Student: How does a small binder grip a surface where exposed tryptophans and a leucine lie among backbone polar groups and charged side chains? It has to cover the greasy parts without stranding the polar ones. The target is a leucine-rich repeat domain-containing protein from Paraprevotella, and the binder is a 63-residue minibinder.

Target sequence: MTDVNIPNSVTSIERSTFSYSTSLTNINIPNSVTSIGEQAFYNCTRLTDINIPNSVTSIERSTFYSCTSLTNINIPNSVTSIGEQAFYNCDNLKSVYMNASTPPSVGDQAFHNISDLTIYIPRGSYTAYWLSYWGNYNLVEYDPTDIQGVTTSAHNGAEKYFSIDGRPLPGPCKGVNIIQDTDGKTRKAWIP

Starting binder: DDDENEQIIIDLTPANLAMLMARARAMGFEVEPGAAEDDEFVDRVLERLHRLKRRARRERRRQ

Folding the sequences together gives this model.
């Protein structure tokens, strides 16, 4: 079975329902589904395309364990936790798109055995993600609401830097800085 | 080192400091009342967190 359409009357995908479905390439999960059980897609080695419904609040333990053909996935902002080994051995997974400005919790080994992974995070959420477990990965900001890829790229030269006692600095310095933007507003920030 | 040229700026808003204090507790720091306003303590926690993240990135590159 290569393509599966789940009826709109289904509210949960039970534990291990598609475990070892090694011919499954595509699945359509309707928004009526609020729960996807542990190991639901365990060892779906040909699964390339899956969308998690925006009514799902957690990705359970080992849900996508060894989904070795998965290259990207979108995590809706409803998800607040990602379970132990959820994407373990998804060794072709290159891109995970986060939609929550508050980082979900992440279980042990959730992305183990994956090289070259980039976590795309909502614009404005960099510090929150950096402070969390997600900061162990390459983080790239994006706009999940639809983006022309345009940002004001001038991040340097326009801001002024001060020590915590208010003395001007020639630029960003290691430790806690006071940073003044072009509007004269100040913020406290840490620089490694 | 690959990470040395990356410009990291961590904004110390009240919300981010609250998350940092929670992380500090998980890392084994003693977090006293008012720790979030102690710039030296904040710097120590962030330095340790940064080291841990650099080590984790290096370990993944060896996979």
């Amino acid at each position: 079975m290569t393509d599966v359409n789940i009826p709109n009357s289904v509210t949960s995908i039970e534990r291990s329902t598609f475990s070892y479905s090694t011919s499954l390439t595509n699945i359509n999960i309707p928004n009526s589904v609020t729960s996807i059980g542990e190991q639901a897609f365990y060892n779906c080695t040909r699964l390339t395309d899956i969308n998690i419904p925006n009514s799902v609040t957690s990705i359970e333990r080992s849900t996508f364990y060894s989904c070795t053909s998965l290259t990207n996935i979108n995590i809706p902002n409803s998800v607040t936790s990602i379970g132990e080994q959820a994407f373990y051995n998804c060794d072709n997974l290159k891109s995970v798109y986060m939609n929550a400005s508050t980082p979900p919790s992440v279980g042990d080994q959730a992305f183990h055995n994956i090289s070259d992974l980039t976590i795309y995070i909502p614009r404005g959420s960099y510090t929150a993600y950096w402070l969390s477990y997600w900061g162990n990965y390459n983080l790239v900001e994006y706009d999940p609401t639809d983006i022309q890829g345009v940002t004001t790229s001038a991040h340097n030269g326009a801001e002024k830097y001060f020590s915590i006692d208010g003395r001007p600095l020639p630029g960003p310095c290691k430790g806690v800085n006071i940073i003044q933007d072009t509007d004269g507003k100040t913020r406290k920030a840490w620089i490694p | 080192d690959d990470d040395e040229n990356e410009q990291i700026i961590i904004d110390l808003t009240p919300a981010n400091l609250a998350m940092l204090m929670a992380r500090a507790r998980a890392m084994g720091f003693e977090v006293e009342p008012g720790a979030a306003e102690d710039d030296e303590f904040v710097d120590r926690v962030l330095e340790r967190l940064h080291r841990l993240k650099r080590r984790a990135r290096r370990e993944r590159r060896r996979q």

Tutor: All structures and binding effects here are computed, not measured. The binder lays a loop alongside target Trp190, its first helix against target Leu131, and its second helix across target Trp130 and Trp190. Each variant is built on and compared with the incumbent, the best design so far.

Student: What does L49Y do in the second helix?

Tutor: It is predicted to leave binding about the same, so it is not kept. Like leucine, tyrosine rests against target Trp130 and Leu131. It adds a hydrogen bond to the Leu131 backbone, with no evident benefit.

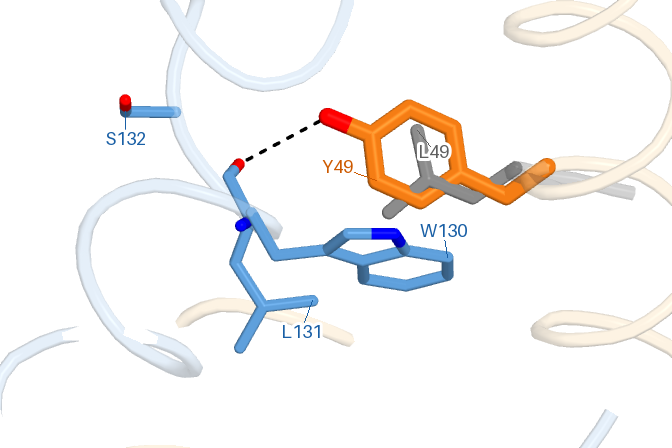
L49Y beside target Trp130, Leu131 and Ser132, with the old side chain gray, the new one orange and target residues blue. Only one of the repeated predictions is pictured each time, with dashes for its possible hydrogen bonds; the text counts only contacts that most of the models share.

Student: And L20Q in the first helix?

Tutor: That swap is predicted to impair binding. Binder Leu20 only grazes target Leu131, and the glutamine cannot be placed reliably, so the contacts leave the loss unexplained.

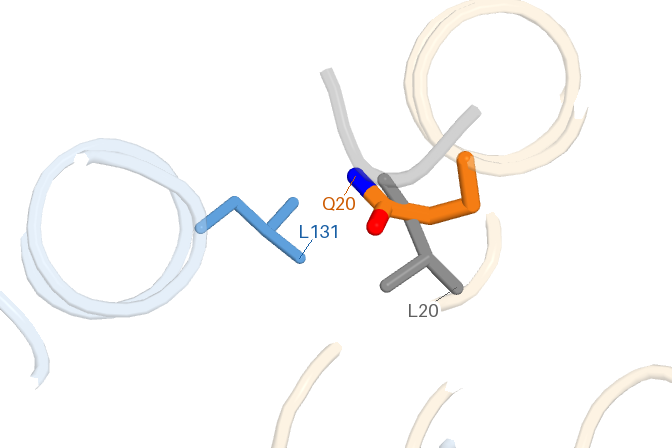
L20Q near target Leu131.

Student: What about A26E/K53N, one swap in each helix?

Tutor: The pair is predicted to improve binding greatly and becomes the incumbent. Binder Ala26 has no lasting partner, whereas the longer Glu26 hydrogen-bonds to target Tyr133. Binder Asn53 stays against target Gly135 but gives up lysine's contact with Trp130 and its bonds to the Trp130 and Ser132 backbone. Binder Arg23 and Arg57 also settle against target Tyr133 and Tyr137, respectively. Neither swap can take the credit alone.

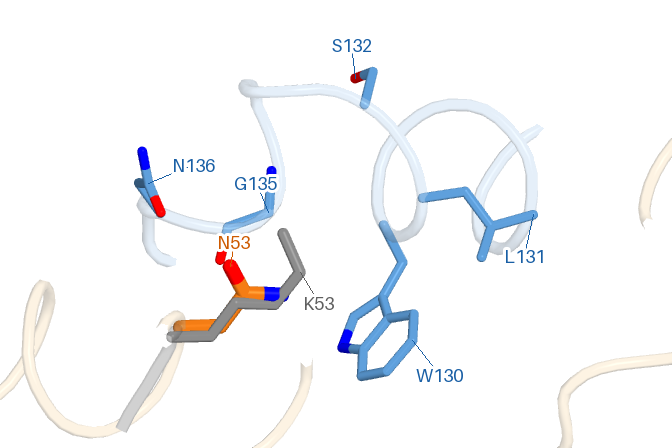
K53N among target Trp130, Ser132, Gly135 and Asn136.

Student: How does L12W fare in the loop?

Tutor: It is predicted to impair binding. Tryptophan retains leucine's contacts with target Val176 and Lys188, including the backbone hydrogen bond, but loses Ala189 and Trp190. The broad ring probably fits this spot less well.

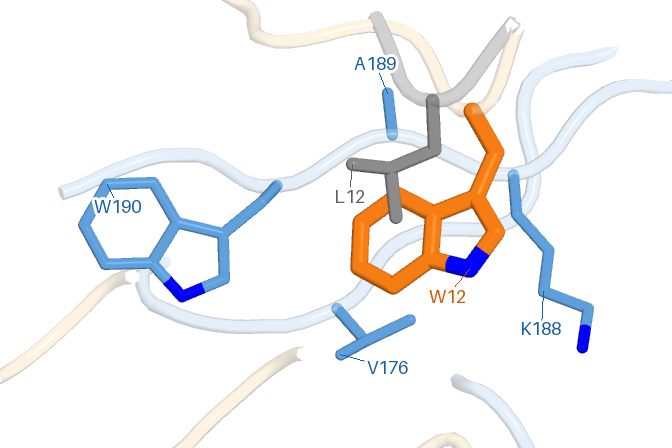
L12W with target Val176, Lys188, Ala189 and Trp190.

Student: What follows from E47R in the second helix?

Tutor: Predicted binding hardly moves, and the incumbent stays. The salt bridge to target Lys174 gives way to contact with target Trp190, suggesting that this bridge is replaceable.

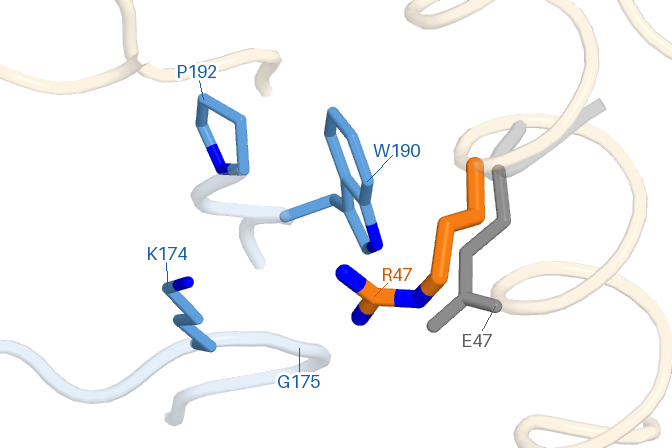
E47R near target Lys174 and Trp190.

Student: And E26W?

Tutor: This variant is predicted to impair binding. Glutamate's hydrogen bond to target Tyr133 disappears, and tryptophan merely brushes that residue. A hydrogen-bond acceptor seems more useful here than bulk.

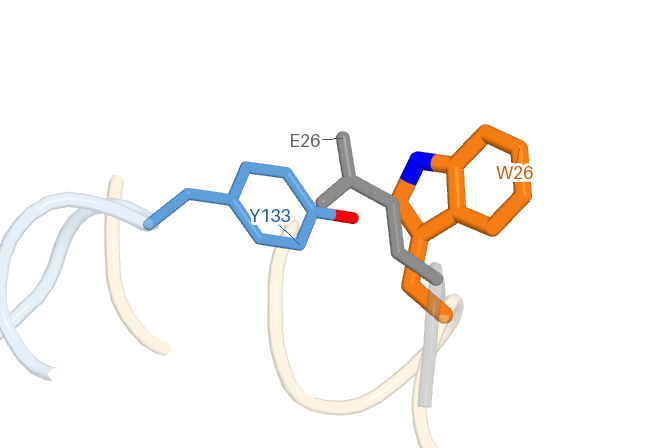
E26W beside target Tyr133.

Student: What about I9A/R57F, in the loop and second helix?

Tutor: Together they are predicted to impair binding. Binder Ile9 leans on target Ile191, while alanine only skims it and nearby residues. Binder Phe57 meets target Asn138, abandoning arginine's bond to the Gly135 backbone and its contacts with Asn136 and Tyr137. Among other shifts, binder Ile8 leaves target Trp130 and Pro192. Either swap could be responsible.

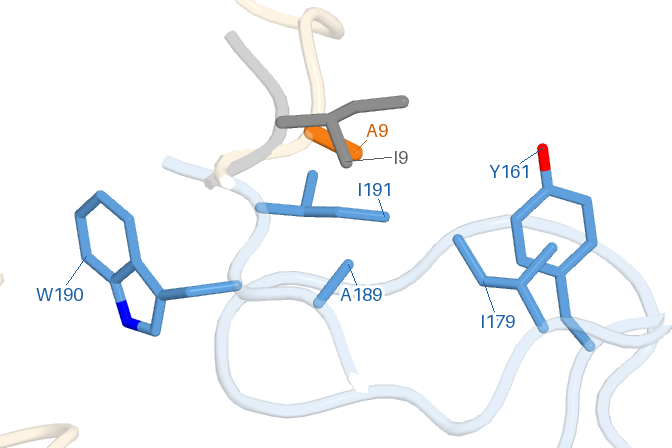
I9A among target Ile179, Ala189, Trp190 and Ile191.

Student: And I9L by itself?

Tutor: Binding is predicted to hold steady, so the binder keeps Ile9. Leucine still touches target Ile191 and adds Ala189, so either branched hydrophobic side chain appears adequate.

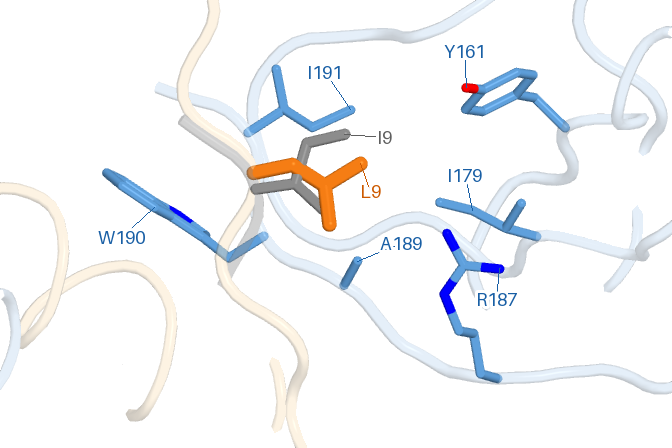
I9L with target Ala189, Trp190 and Ile191.

Student: What does L49R do?

Tutor: It is predicted to impair binding severely. Arginine keeps target Trp130 and hydrogen-bonds to Asn136, but loses Leu131. Binder Ile8 also leaves target Trp130, and binder Glu26 loses its bond to target Tyr133. Since leucine and tyrosine both serve, the likely problem is a charge on a hydrophobic patch.

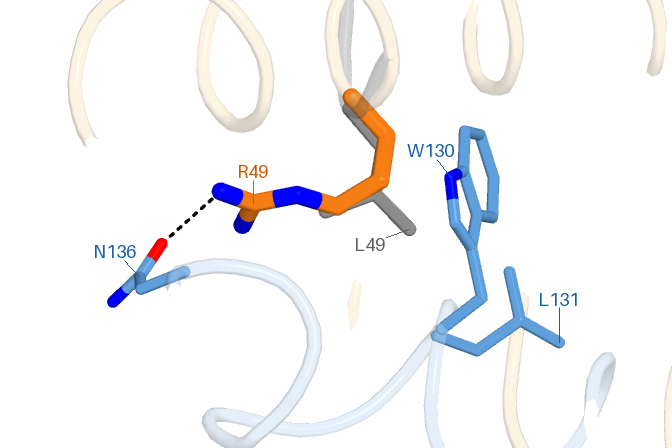
L49R beside target Trp130, Leu131 and Asn136.

Student: How about R23L/R57M?

Tutor: Replacing these arginines is predicted to impair binding. Binder residue 23 shifts from target Tyr133 to Leu131. Binder Met57 lies along target Asn136, Tyr137 and Asn138 but lacks arginine's bond to the Gly135 backbone. The bond from binder Glu26 to target Tyr133 also goes. Losing hold of Tyr133 may matter, though the swaps are not separated.

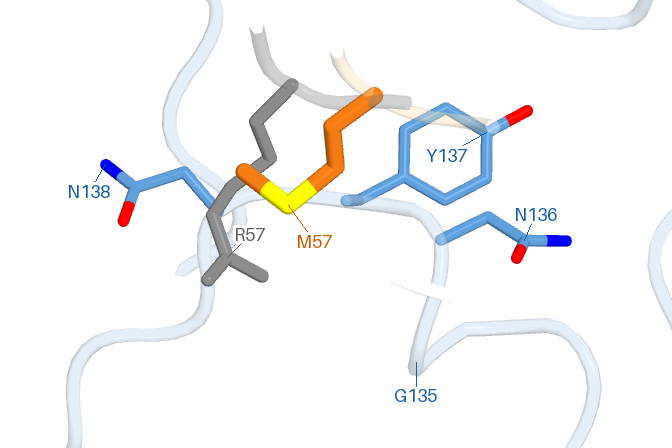
R57M with target Gly135, Asn136, Tyr137 and Asn138.

Student: And A56Q/R57L, toward the end of the second helix?

Tutor: No clear change in binding is predicted, and neither swap is kept. Binder Gln56 touches target Asn136 as alanine does. Binder Leu57 loses the bond to target Gly135, retains Asn136 and Tyr137, and adds Asn138. Arginine's bond therefore looks dispensable, at least in this pairing.

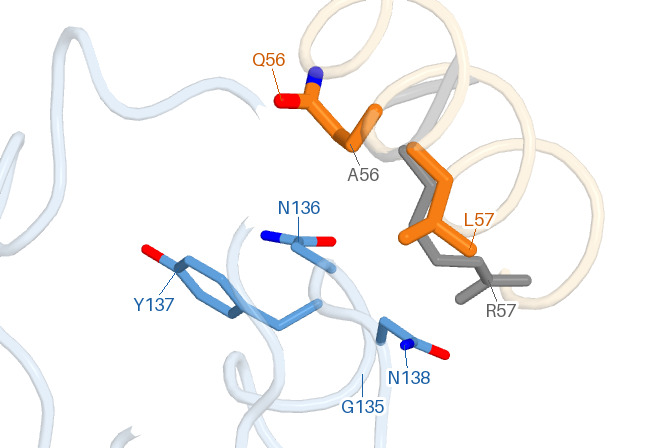
A56Q/R57L near target Gly135, Asn136, Tyr137 and Asn138.

Student: What happens with N16L in the first helix?

Tutor: The swap is predicted to impair binding sharply. Both side chains touch target Thr127 and Leu131, so the local contacts do not explain it. Binder Ile8 does lose target Tyr126 and Trp130, which may reflect a shifted loop.

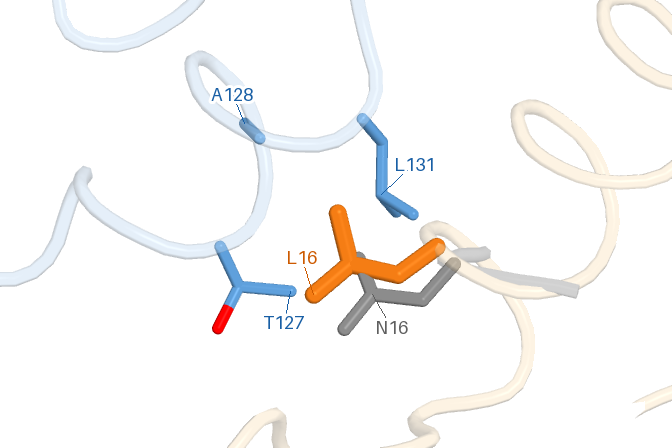
N16L beside target Thr127, Ala128 and Leu131.

Student: And M19Q, a turn along that helix?

Tutor: This one is predicted to improve binding, and it joins the incumbent. Methionine rests on target Ala128 and Leu131. Glutamine preserves the Leu131 contact and hydrogen-bonds to the Ala128 backbone. Similar reach with a polar tip plausibly explains the gain, despite some lost contact from the binder's loop.

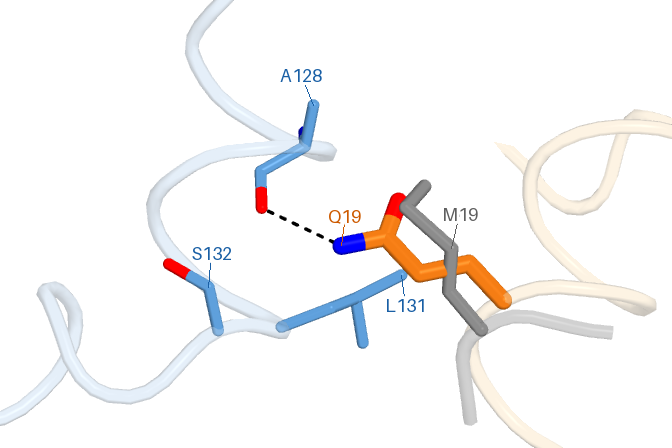
M19Q with target Ala128, Leu131 and Ser132.

Student: What about N16D?

Tutor: Aspartate is predicted to improve binding and is carried forward. It touches target Thr127 just as asparagine does, while binder Ile10 regains contact with that threonine. Taken with N16L, this suggests a preference for a short polar side chain, although the contacts do not show why the charge would help.

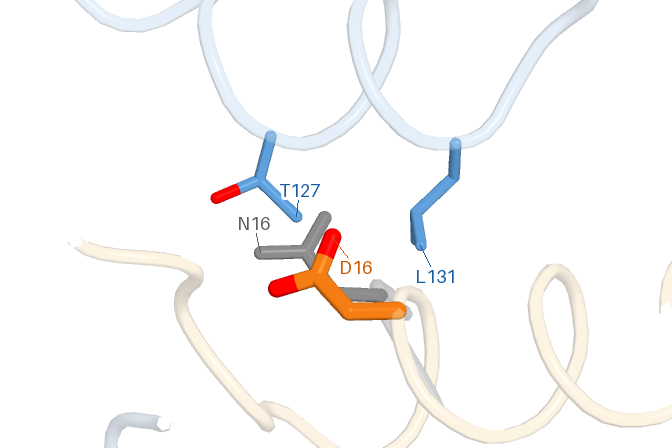
N16D near target Thr127 and Leu131.

Student: How does D39I/N53Y fare in the second helix?

Tutor: Predicted binding stays level, so the incumbent stands. Binder Ile39 keeps target Val176 and trades the Lys188 salt bridge for contact with Ile164. Binder Tyr53 keeps target Gly135, reaches Trp130 and Asn136, and bonds to the Trp130 and Ser132 backbone. However, other binder residues lose contact with target Leu131 and Asn136. Gains and losses may cancel.

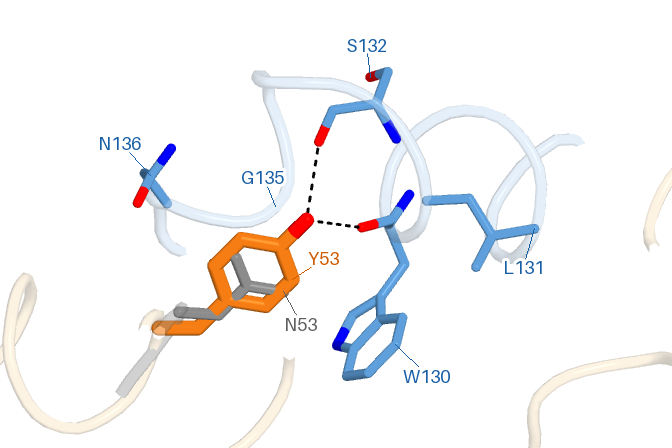
N53Y among target Trp130, Ser132, Gly135 and Asn136.

Student: And E47Q/A56L?

Tutor: The pair is predicted to make little difference to binding and is set aside. Binder Gln47 loses the salt bridge to target Lys174 and only brushes Trp190. Binder Leu56 keeps alanine's contact with target Asn136, while binder Arg57 slips off target Asn136 and Tyr137. Again the bridge seems optional.

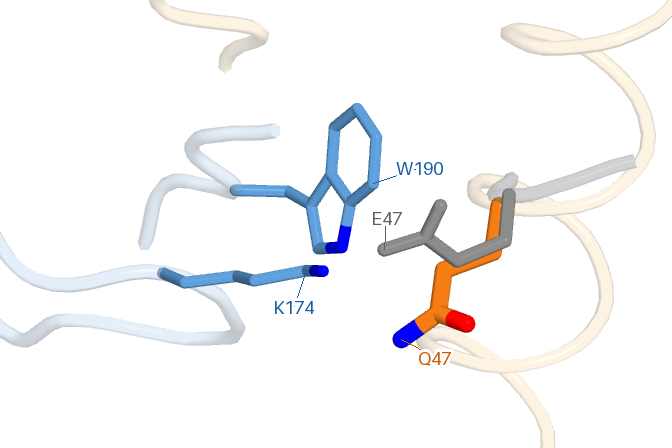
E47Q beside target Lys174 and Trp190.

Student: Which design comes out best overall?

Tutor: The one carrying N16D/M19Q/A26E/K53N. These swaps together are predicted to improve binding greatly over the start, and the interface is modelled with confidence.

Final binder: DDDENEQIIIDLTPADLAQLMARAREMGFEVEPGAAEDDEFVDRVLERLHRLNRRARRERRRQ

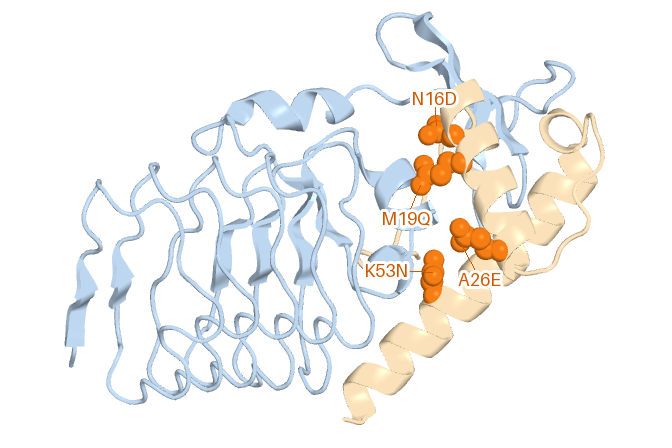
The final complex, with the target pale blue, the binder pale orange and side chains that differ from the start as orange spheres.

Student: So what does this target want from a binder?

Tutor: The predictions favor a largely hydrophobic core, with binder Ile10, Leu46, Leu49 and His50 covering the patch formed by target Trp130, Leu131 and Trp190. The backbones of binder Ile10 and Leu12 pair with target Trp190 and Lys188. Binder position 12 suits leucine, 9 accepts isoleucine or leucine, and 49 accepts leucine or tyrosine.

Around that core they favor polar binder residues: Asp16 against target Thr127, Gln19 bonding to the backbone of target Ala128, and Glu26 bonding to target Tyr133, alongside Asn53, whose separate contribution is unknown. Binder positions 47 and 56 look tolerant. The predictions argue most strongly against arginine at 49 and leucine at 16, and also against tryptophan at 12 or 26, glutamine at 20, and the pairs I9A/R57F and R23L/R57M.